# A minibinder on the helices and sheet of a transcription elongation factor

The surface covered by this 93-residue minibinder belonged to a transcription elongation factor from Oceanospirillaceae and had two adjoining parts. One was a helical face, where exposed tyrosine and leucine side chains lay among charged residues. The other was a region of strands and loops, with hydrophobic side chains beside accessible backbone groups.

The target sequence, possibly a single domain of the protein: MNKRDLLQHIIKQLEAVHQNAIAAAERAHSSATDKENVAENKYDTLGLEAAYLAEGQSRRVAECEEELKAFQRLLGSVKDEPEEIKIGSFVTLEDEQGVVKNIFLAVCAGGLKINYQSKEVMLVTASAPLGKALLGLGIDDEITLKHVDEDKHYQVLDCV

The starting binder: QEILETKVVDGEIAYAKSENYIIQLRGYPQNALSEYSENKLDVAKRDKDGNVTKATAEVQSYEEDGVLKGVAEAGDTKIEITEKDDVLTFKIN

Predicted structure:
């Protein structure tokens, strides 16, 4: 696994996410400031509701910017293979059915799915249940995640 | 009980609105309901007196009868989230 190449791929995906968030925020801000929505009626709350949506879209843009910066910093500090799973580790898991799952333990952007070298890679943060369970583990370690109606079991096949 | 729907489009923020609610999902909506995600739900609610309250909650995922669902409690508003065919459904209780 070329970890720098993986991180550059993730950064490209985050750049696309960021640009889409900007476009969405621009559309929301245009809707919120449309004179037709604002000037129609002093009791009309459509403009207020549009402003709330635009604020949410702006918060998302800021989140995407911070995610991109965080991955750029990670790229600058990534090291050779660690012995224990930590932020920046690429982890291969096997579930009870023998299905392999590829996880990147990320500083942020949990839930992003990427396709890298024909593999689906899921970004997971240390604050998410799976990420929290993986920290400090190594090859051959096992974890169990509690769910509402069933437990999920995984074994660490590899980490880099 | 109110039901809102929105279509998930890659790279776009998922949101739905009605007369009394605006709901936005911040994060990665293609993976909104999973143990991997840290998606948040921003909720604006207009009560019967016309007052608007705003709250943010984290989405907590669970499985029921083989179906993945999400729950968020934003202030006094409880929202159940499901996904089918790239459509997110918000059930407000």
């Amino acid at each position: 696994m070329n970890k720098r190449d993986l991180l550059q791929h993730i950064i490209k995906q985050l750049e696309a996410v960021h640009q889409n968030a900007i476009a969405a925020a621009e559309r929301a801000h245009s809707s919120a400031t449309d004179k037709e929505n604002v000037a129609e009626n002093k009791y009309d709350t459509l403009g207020l509701e549009a402003a709330y949506l635009a604020e949410g879209q702006s918060r998302r843009v800021a989140e995407c910017e911070e995610e991109l910066k965080a991955f750029q910093r990670l790229l600058g500090s990534v090291k050779d293979e660690p012995e224990e799973i930590k932020i920046g580790s690429f982890v291969t898991l096997e579930d009870e059915q023998g299905v392999v799952k590829n996880i990147f333990l990320a500083v942020c952007a949990g839930g992003l799915k990427i396709n890298y070298q024909s593999k689906e890679v899921m970004l997971v943060t240390a604050s998410a249940p799976l990420g929290k369970a993986l920290l400090g583990l190594g090859i051959d370690d096992e974890i169990t995640l509690k769910h509402v109606d069933e437990d999920k079991h995984y074994q660490v096949l590899d980490c880099v | 009980q109110e039901i809102l729907e929105t279509k998930v489009v890659d790279g776009e923020i998922a949101y739905a609105k009605s007369e009394n609610y605006i709901i936005q999902l911040r994060g990665y909506p293609q993976n909104a309901l999973s143990e991997y995600s840290e998606n948040k739900l921003d909720v604006a609610k207009r009560d019967k007196d016309g007052n608007v309250t705003k709250a943010t909650a984290e989405v907590q995922s669970y499985e029921e009868d083989g179906v993945l669902k999400g729950v968020a409690e934003a202030g006094d508003t409880k929202i159940e989230i499901t996904e089918k065919d790239d459509v997110l459904t918000f059930k407000i209780n």

All structures and binding outcomes described here came from computation, and none was measured in an experiment. Each trial mutated the current lead, the best design up to that point, and was compared with it.

## The helical face from Tyr52 to Arg60

Trial 1 introduced p.Asp42Asn in the binder's fourth strand, where the aspartate formed a salt bridge with target Arg59. Predicted affinity stayed about level, and the starting design remained the current lead. The neutral amide gave up the bridge and only grazed target Tyr52. The charge pair was probably dispensable, although contacts gained elsewhere may have offset its loss.

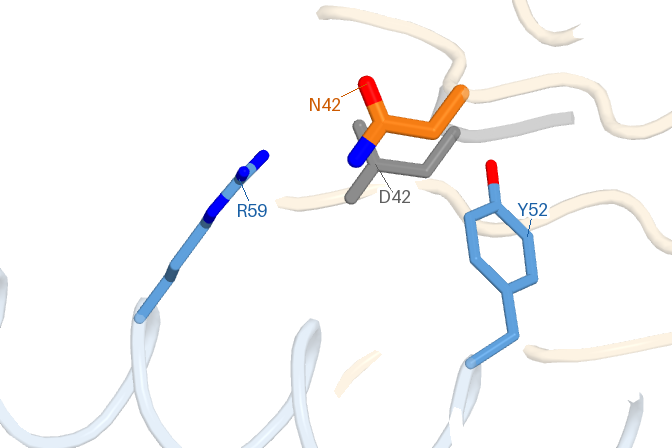
The binder's p.Asp42Asn beside target Tyr52 and Arg59, with the old side chain in gray, the new one in orange and target residues in blue. Throughout, dashed lines are the polar contacts of just the one model drawn; some don't hold up in repeat predictions, and the text doesn't count them.

Trial 2 combined p.Ala44Leu in the fourth strand with p.Glu64Lys in the sixth. The alanine had rested against target Tyr52, while the glutamate scarcely reached target Asp149. Predicted affinity increased, and the double mutant became the current lead. Binder Leu44 met the same tyrosine, and Lys64 lay against target Asp149 and hydrogen-bonded to it through the binder's backbone. A larger nonpolar surface beside the ring and a reversed charge beside the aspartate were both plausible benefits, but this trial could not separate them.

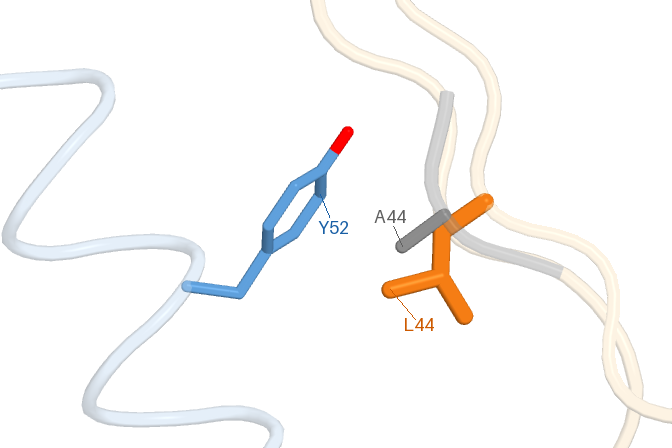
The binder's p.Ala44Leu beside target Tyr52.

In trial 3, p.Ile13His altered a loop residue that lay against target Gly56 and Gln57 and bonded to the latter through its backbone. There was little change in predicted affinity, and the mutation was not kept. Histidine covered the same residues without the hydrogen bond, which suggested that this spot accepted a polar ring about as well as a branched hydrocarbon.

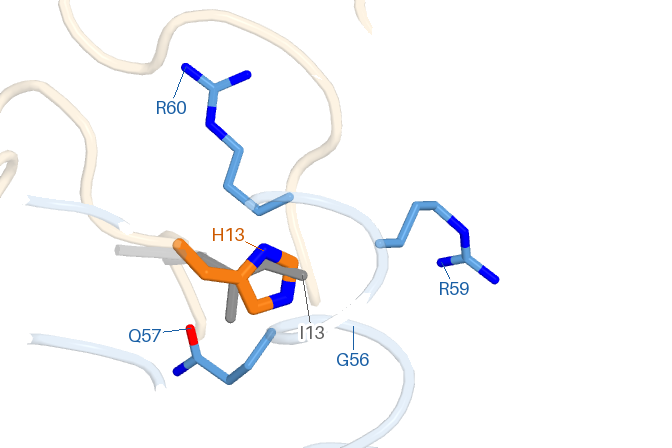
The binder's p.Ile13His with target Gly56, Gln57, Arg59 and Arg60.

## The loop around Gly110

Trial 4 made p.Tyr28Asn in a binder loop. The tyrosine had touched target Val17, Ala109, Gly111 and Leu112, and had both contacted and hydrogen-bonded to Arg60 and Glu67. The mutation increased predicted affinity and was carried into the current lead. In place of that broad footprint, asparagine made a hydrogen bond to the backbone of target Gly110. A small polar side chain may have fitted this glycine-rich stretch with less strain, or at less cost in burying charged groups, than the ring had.

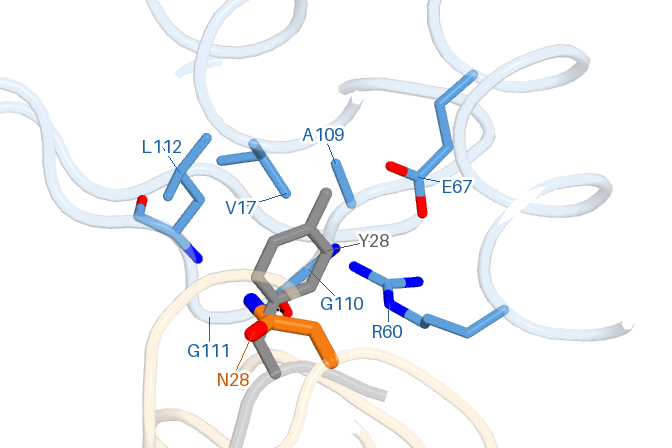
The binder's p.Tyr28Asn among target Val17, Arg60, Glu67 and the stretch from Ala109 to Leu112.

## The Tyr52 patch and the scaffold behind the interface

Trial 5 applied p.Leu44Ala alone, shortening the side chain that leaned on target Tyr52 while leaving binder Lys64 in place. Predicted affinity decreased sharply, so leucine stayed. Alanine still touched the tyrosine, and a new salt bridge between binder Lys17 and target Glu49 did not compensate. This reversal isolated the value of Leu44, which probably buried more of the aromatic ring than a methyl group could.

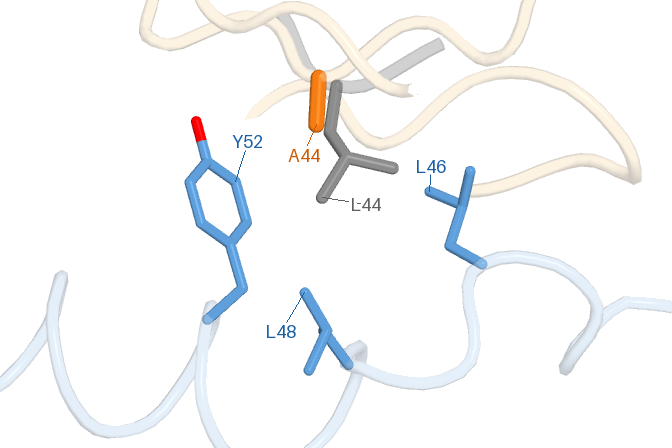
The binder's p.Leu44Ala with target Leu46, Leu48 and Tyr52.

Trial 6 tested p.Glu83Gln in the eighth strand, at a residue with no persistent target contact. A decrease in predicted affinity followed, and the current lead stood. Glutamine also stayed clear of the target, while binder Asn28 lost its bond to target Gly110. An indirect effect of charge or conformation was possible, but local contacts did not explain the result.

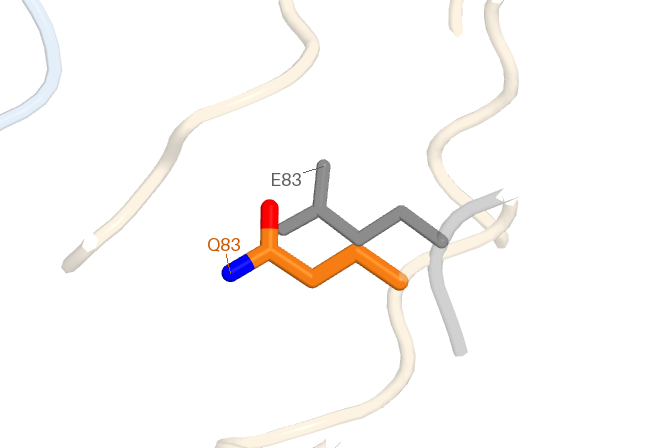
The binder's p.Glu83Gln, with no target residue near enough to be drawn.

Trial 7 paired p.Gln24Leu in the third strand with p.Leu44Ala. The glutamine had lain across target Tyr52 and Leu53 and hydrogen-bonded to the backbone of Tyr52, the residue that binder Leu44 also touched. Predicted affinity decreased, and the pair was discarded. Both positions kept their packing partners, but Leu24 had no side-chain donor for the hydrogen bond. Since p.Leu44Ala alone had already caused a large decrease, no harm could be assigned to p.Gln24Leu here.

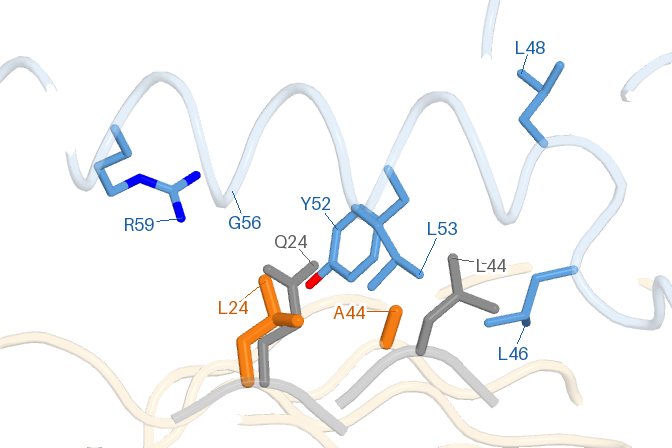
The binder's p.Gln24Leu and p.Leu44Ala near target Leu48, Tyr52, Leu53 and Gly56.

In trial 8, p.Ala14Ser accompanied p.Gln24Leu. The alanine, in the second strand, had no lasting contact with the target, whereas the glutamine engaged target Tyr52 and Leu53. The combination decreased predicted affinity and was not adopted. Serine stayed off the interface and leucine preserved the packing, but the hydrogen bonds to the backbones of target Tyr52 and Gly110 disappeared. Their loss may have contributed, though neither mutation was tested separately.

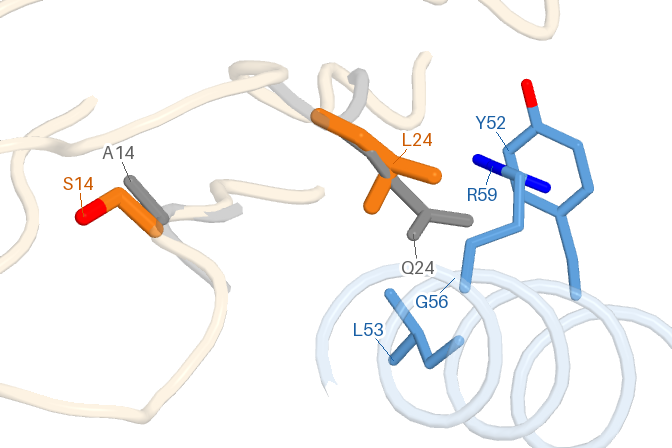
The binder's p.Gln24Leu and p.Ala14Ser, with target Tyr52, Leu53, Gly56 and Arg59.

Trial 9 joined p.Gln24Leu, at that same contact with target Tyr52 and Leu53, to the remote p.Glu83Gln. Predicted affinity decreased, leaving the current lead in place. Leu24 now only skimmed target Tyr52, Leu53 and Gly56. Binder Gln30 gained a hydrogen bond to the backbone of target Lys113, while Asn28 lost its own to target Gly110. Because p.Glu83Gln had been unfavorable by itself, the leucine's share remained uncertain.

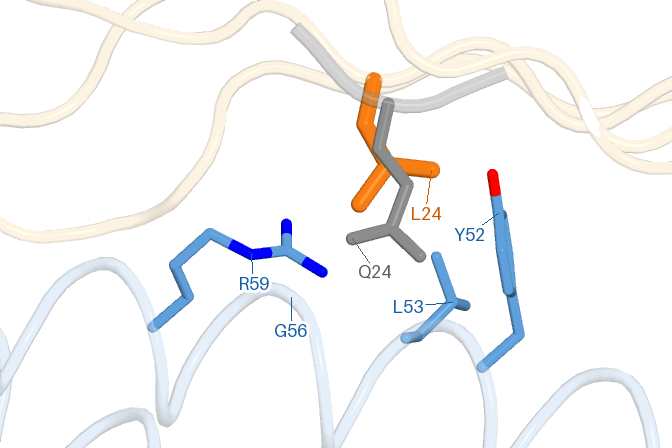
The binder's p.Gln24Leu facing target Tyr52, Leu53, Gly56 and Arg59.

## The target's strands and the surrounding loops

Trial 10 made two loop mutations, p.Asn28Tyr and p.Tyr36Phe. The asparagine had bonded to target Gly110, while the tyrosine had sat against target Met122, Val124 and Leu130 and shared a backbone hydrogen bond with Thr125. Together they decreased predicted affinity, and neither was retained. Tyr28 recovered much of its earlier footprint. Phe36 kept target Met122 and Leu130 but exchanged Val124 and the Thr125 bond for Lys101, Ile103 and Tyr154. The result agreed with the earlier preference for asparagine over tyrosine at binder position 28, so it could not establish whether the hydroxyl of Tyr36 mattered.

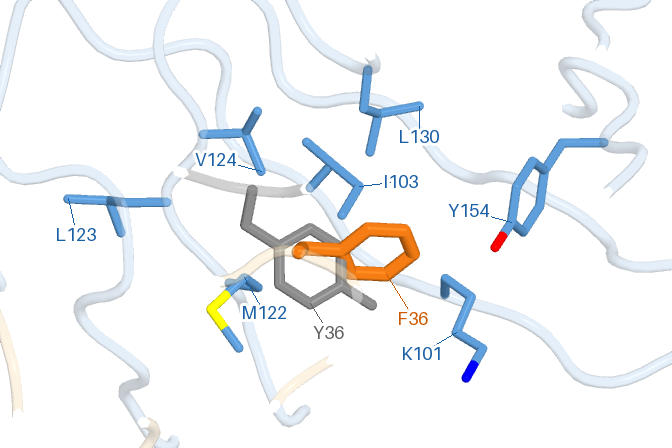
The binder's p.Tyr36Phe among target Lys101, Ile103, Met122, Val124, Leu130 and Tyr154.

Trial 11 brought together p.Gly11His and p.Glu38Leu, also in loops. The glycine's backbone had bonded to target Gln57, and the glutamate had touched and hydrogen-bonded to target Ser127. Predicted affinity was essentially unchanged, and the current lead was kept. His11 instead contacted and bonded to target Asn20, while Leu38 settled against target Ser127 and Ala128. Binder Ile13 also lost its backbone bond to target Gln57. The new contacts may have roughly balanced the old, or the two mutations may have had opposing effects.

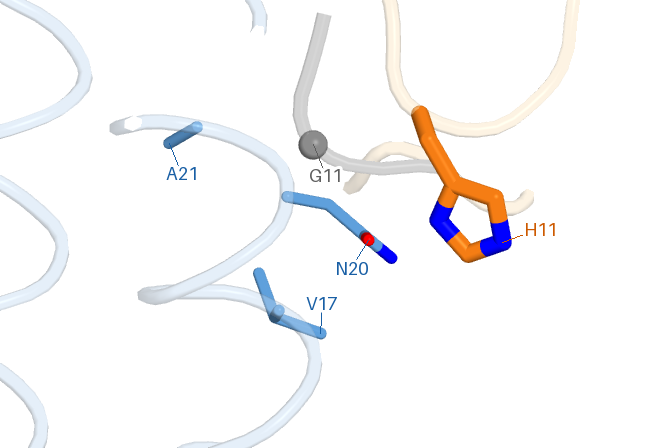
The binder's p.Gly11His near target Val17, Asn20 and Ala21.

In trial 12, p.Leu68His replaced a seventh-strand residue that made no regular contact with the target. Predicted affinity held steady, and leucine was retained. Histidine just brushed target Lys152, probably too peripheral an encounter to matter.

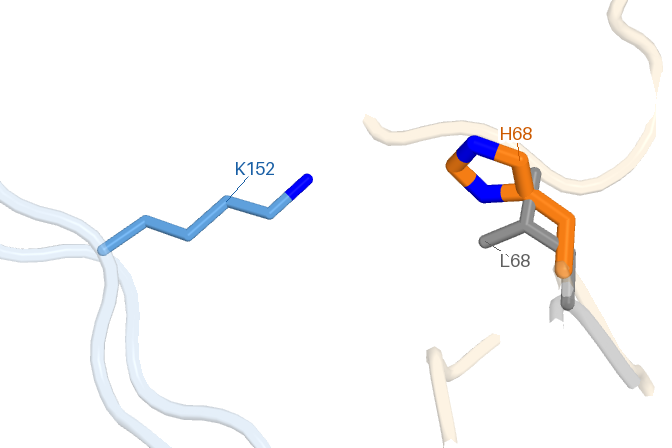
The binder's p.Leu68His near target Lys152.

Trial 13 made p.Asn28Thr, replacing the amide that bonded to the backbone of target Gly110. The exchange left predicted affinity about the same, so asparagine stayed. Threonine gave up that bond and rested on target Leu112, while the backbone of binder Gly27 bonded to target Glu63. With threonine matching asparagine and tyrosine trailing it, compact size seemed more important here than one particular hydrogen bond.

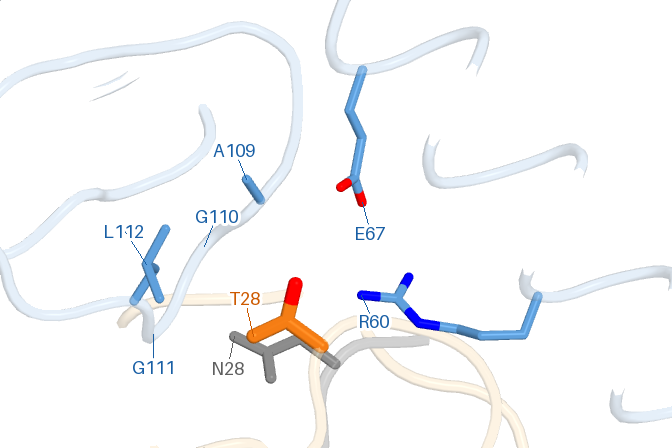
The binder's p.Asn28Thr with target Arg60, Glu67 and the stretch from Ala109 to Leu112.

## Along the helix from Glu49 to Glu63

Trial 14 combined p.Gln24Leu with p.Gly27Ile. The glutamine had engaged target Tyr52 and Leu53, and the loop glycine had only faint contact with target Arg60 and Glu63. A large decrease in predicted affinity ruled out the pair. Leu24 packed without its hydrogen bond, Ile27 hardly reached target Arg60, and binder Gly11 and Ile13 lost their backbone bonds to target Gln57. The other combinations containing p.Gln24Leu had cost less, which pointed toward the branched side chain at position 27 without isolating it.

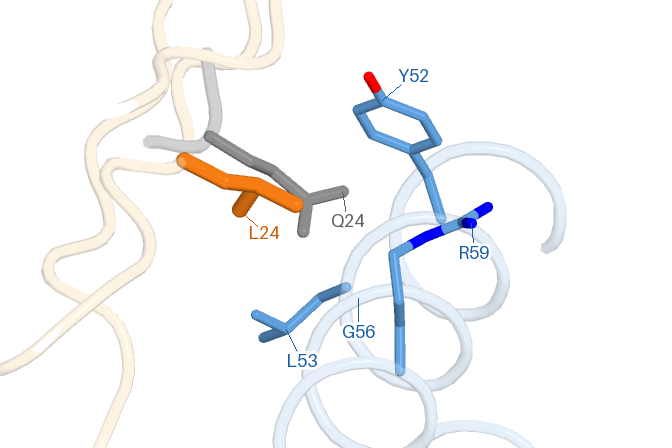
The binder's p.Gln24Leu alongside target Tyr52, Leu53, Gly56 and Arg59.

Trial 15 introduced p.Tyr15Ile in the second strand, where the tyrosine lay on target Leu53. Predicted affinity decreased, and tyrosine was kept. Isoleucine reached both Tyr52 and Leu53 of the target, but binder Ile22 and Gln24 lost contact with that leucine, and binder Val52 came away from target Leu48. The flat ring may have supported the neighboring packing in a way that the shorter, branched side chain could not.

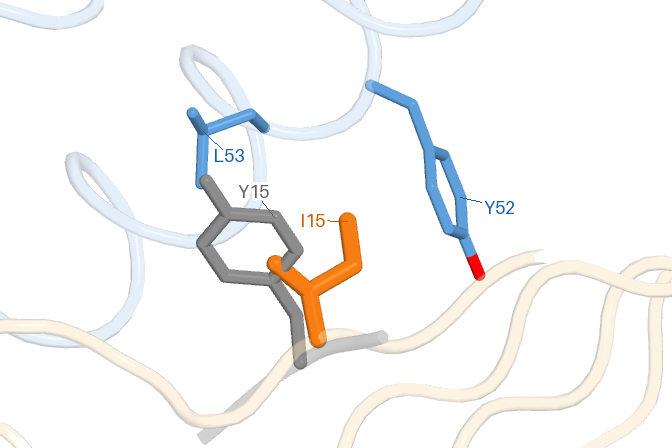
The binder's p.Tyr15Ile beside target Tyr52 and Leu53.

Trial 16 paired p.Ile22Arg in the third strand with p.Glu38Asn. The isoleucine had spanned target Glu49, Tyr52 and Leu53, and the glutamate had bonded to target Ser127. With both mutations, predicted affinity decreased, and the current lead stood. Arg22 formed a salt bridge with target Glu49 but left Leu53, while Asn38 bonded to the backbone of target Ser127. The new charge pair perhaps failed to repay the disturbed hydrophobic packing, although either mutation could have been responsible.

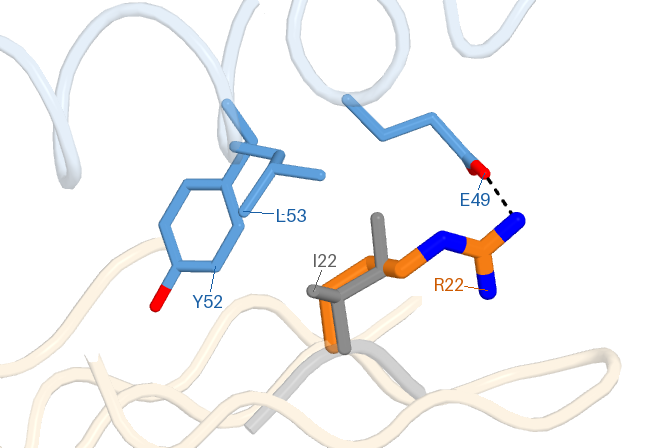
The binder's p.Ile22Arg with target Glu49, Tyr52 and Leu53.

Trial 17 tested p.Gly27Phe alone, at the glycine that lightly touched target Arg60 and Glu63. Predicted affinity decreased steeply, and glycine remained. Phe27 bonded to target Arg60 through its backbone, but its ring found no firm packing partner. Binder Gly11 and Ile13 lost their bonds to target Gln57, and binder Glu12 left target Ala24. Those bonds had also vanished in trial 11 without a net penalty, so they were unlikely to be the whole explanation. The loop probably needed glycine's small size or backbone freedom, which would also account for the isoleucine result.

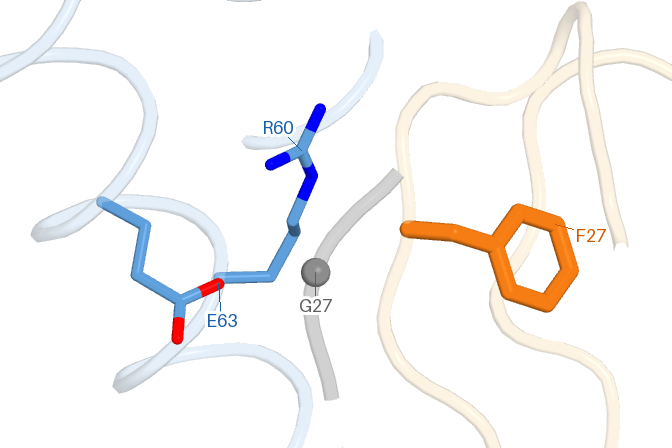
The binder's p.Gly27Phe near target Arg60 and Glu63.

## The interface as a whole

The best design was the one from trial 4, carrying p.Tyr28Asn, p.Ala44Leu and p.Glu64Lys. Its predicted affinity had increased greatly over that of the starting binder, and its interface was modelled with confidence.

The final binder: QEILETKVVDGEIAYAKSENYIIQLRGNPQNALSEYSENKLDVLKRDKDGNVTKATAEVQSYEKDGVLKGVAEAGDTKIEITEKDDVLTFKIN

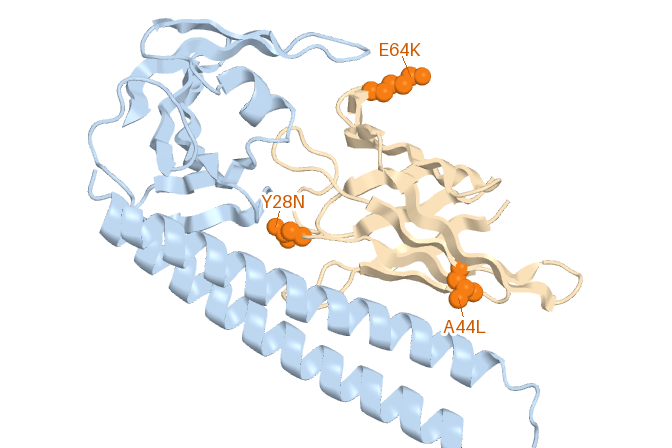
The whole final complex, with the target in pale blue, the binder in pale orange and the side chains that differ from the start as orange spheres.

On the helical face, the predictions favored close hydrophobic cover of target Tyr52 and Leu53. The clearest preferences in the binder were leucine over alanine at position 44 and tyrosine over isoleucine at 15. Ile22 and the hydrogen-bonding Gln24 completed that patch, although both were altered only alongside other residues. In the adjoining binder loop, the predictions favored glycine at 27 and a compact polar residue, asparagine or threonine, at 28.

On the target's strands and loops, binder Tyr36 covered target Met122, Val124 and Leu130, while binder Asn31, Glu35 and Tyr36 hydrogen-bonded to the target's backbone. Binder Lys64 lay beside target Asp149. None of these was tested alone, so they were features of the best model rather than established requirements. Binder positions 13, 42 and 68 tolerated the replacements tried, as did 11 and 38 when changed together.

The predictions disfavored bulky side chains at binder positions 27 and 28, thinner packing around target Tyr52 and Leu53, and, for unclear reasons, glutamine in place of binder Glu83. Additional salt bridges to target Glu49 or Glu63 did not rescue designs with altered packing or loops. What the predictions favored most was a well-filled hydrophobic patch beside a loop with small residues at its tight spots.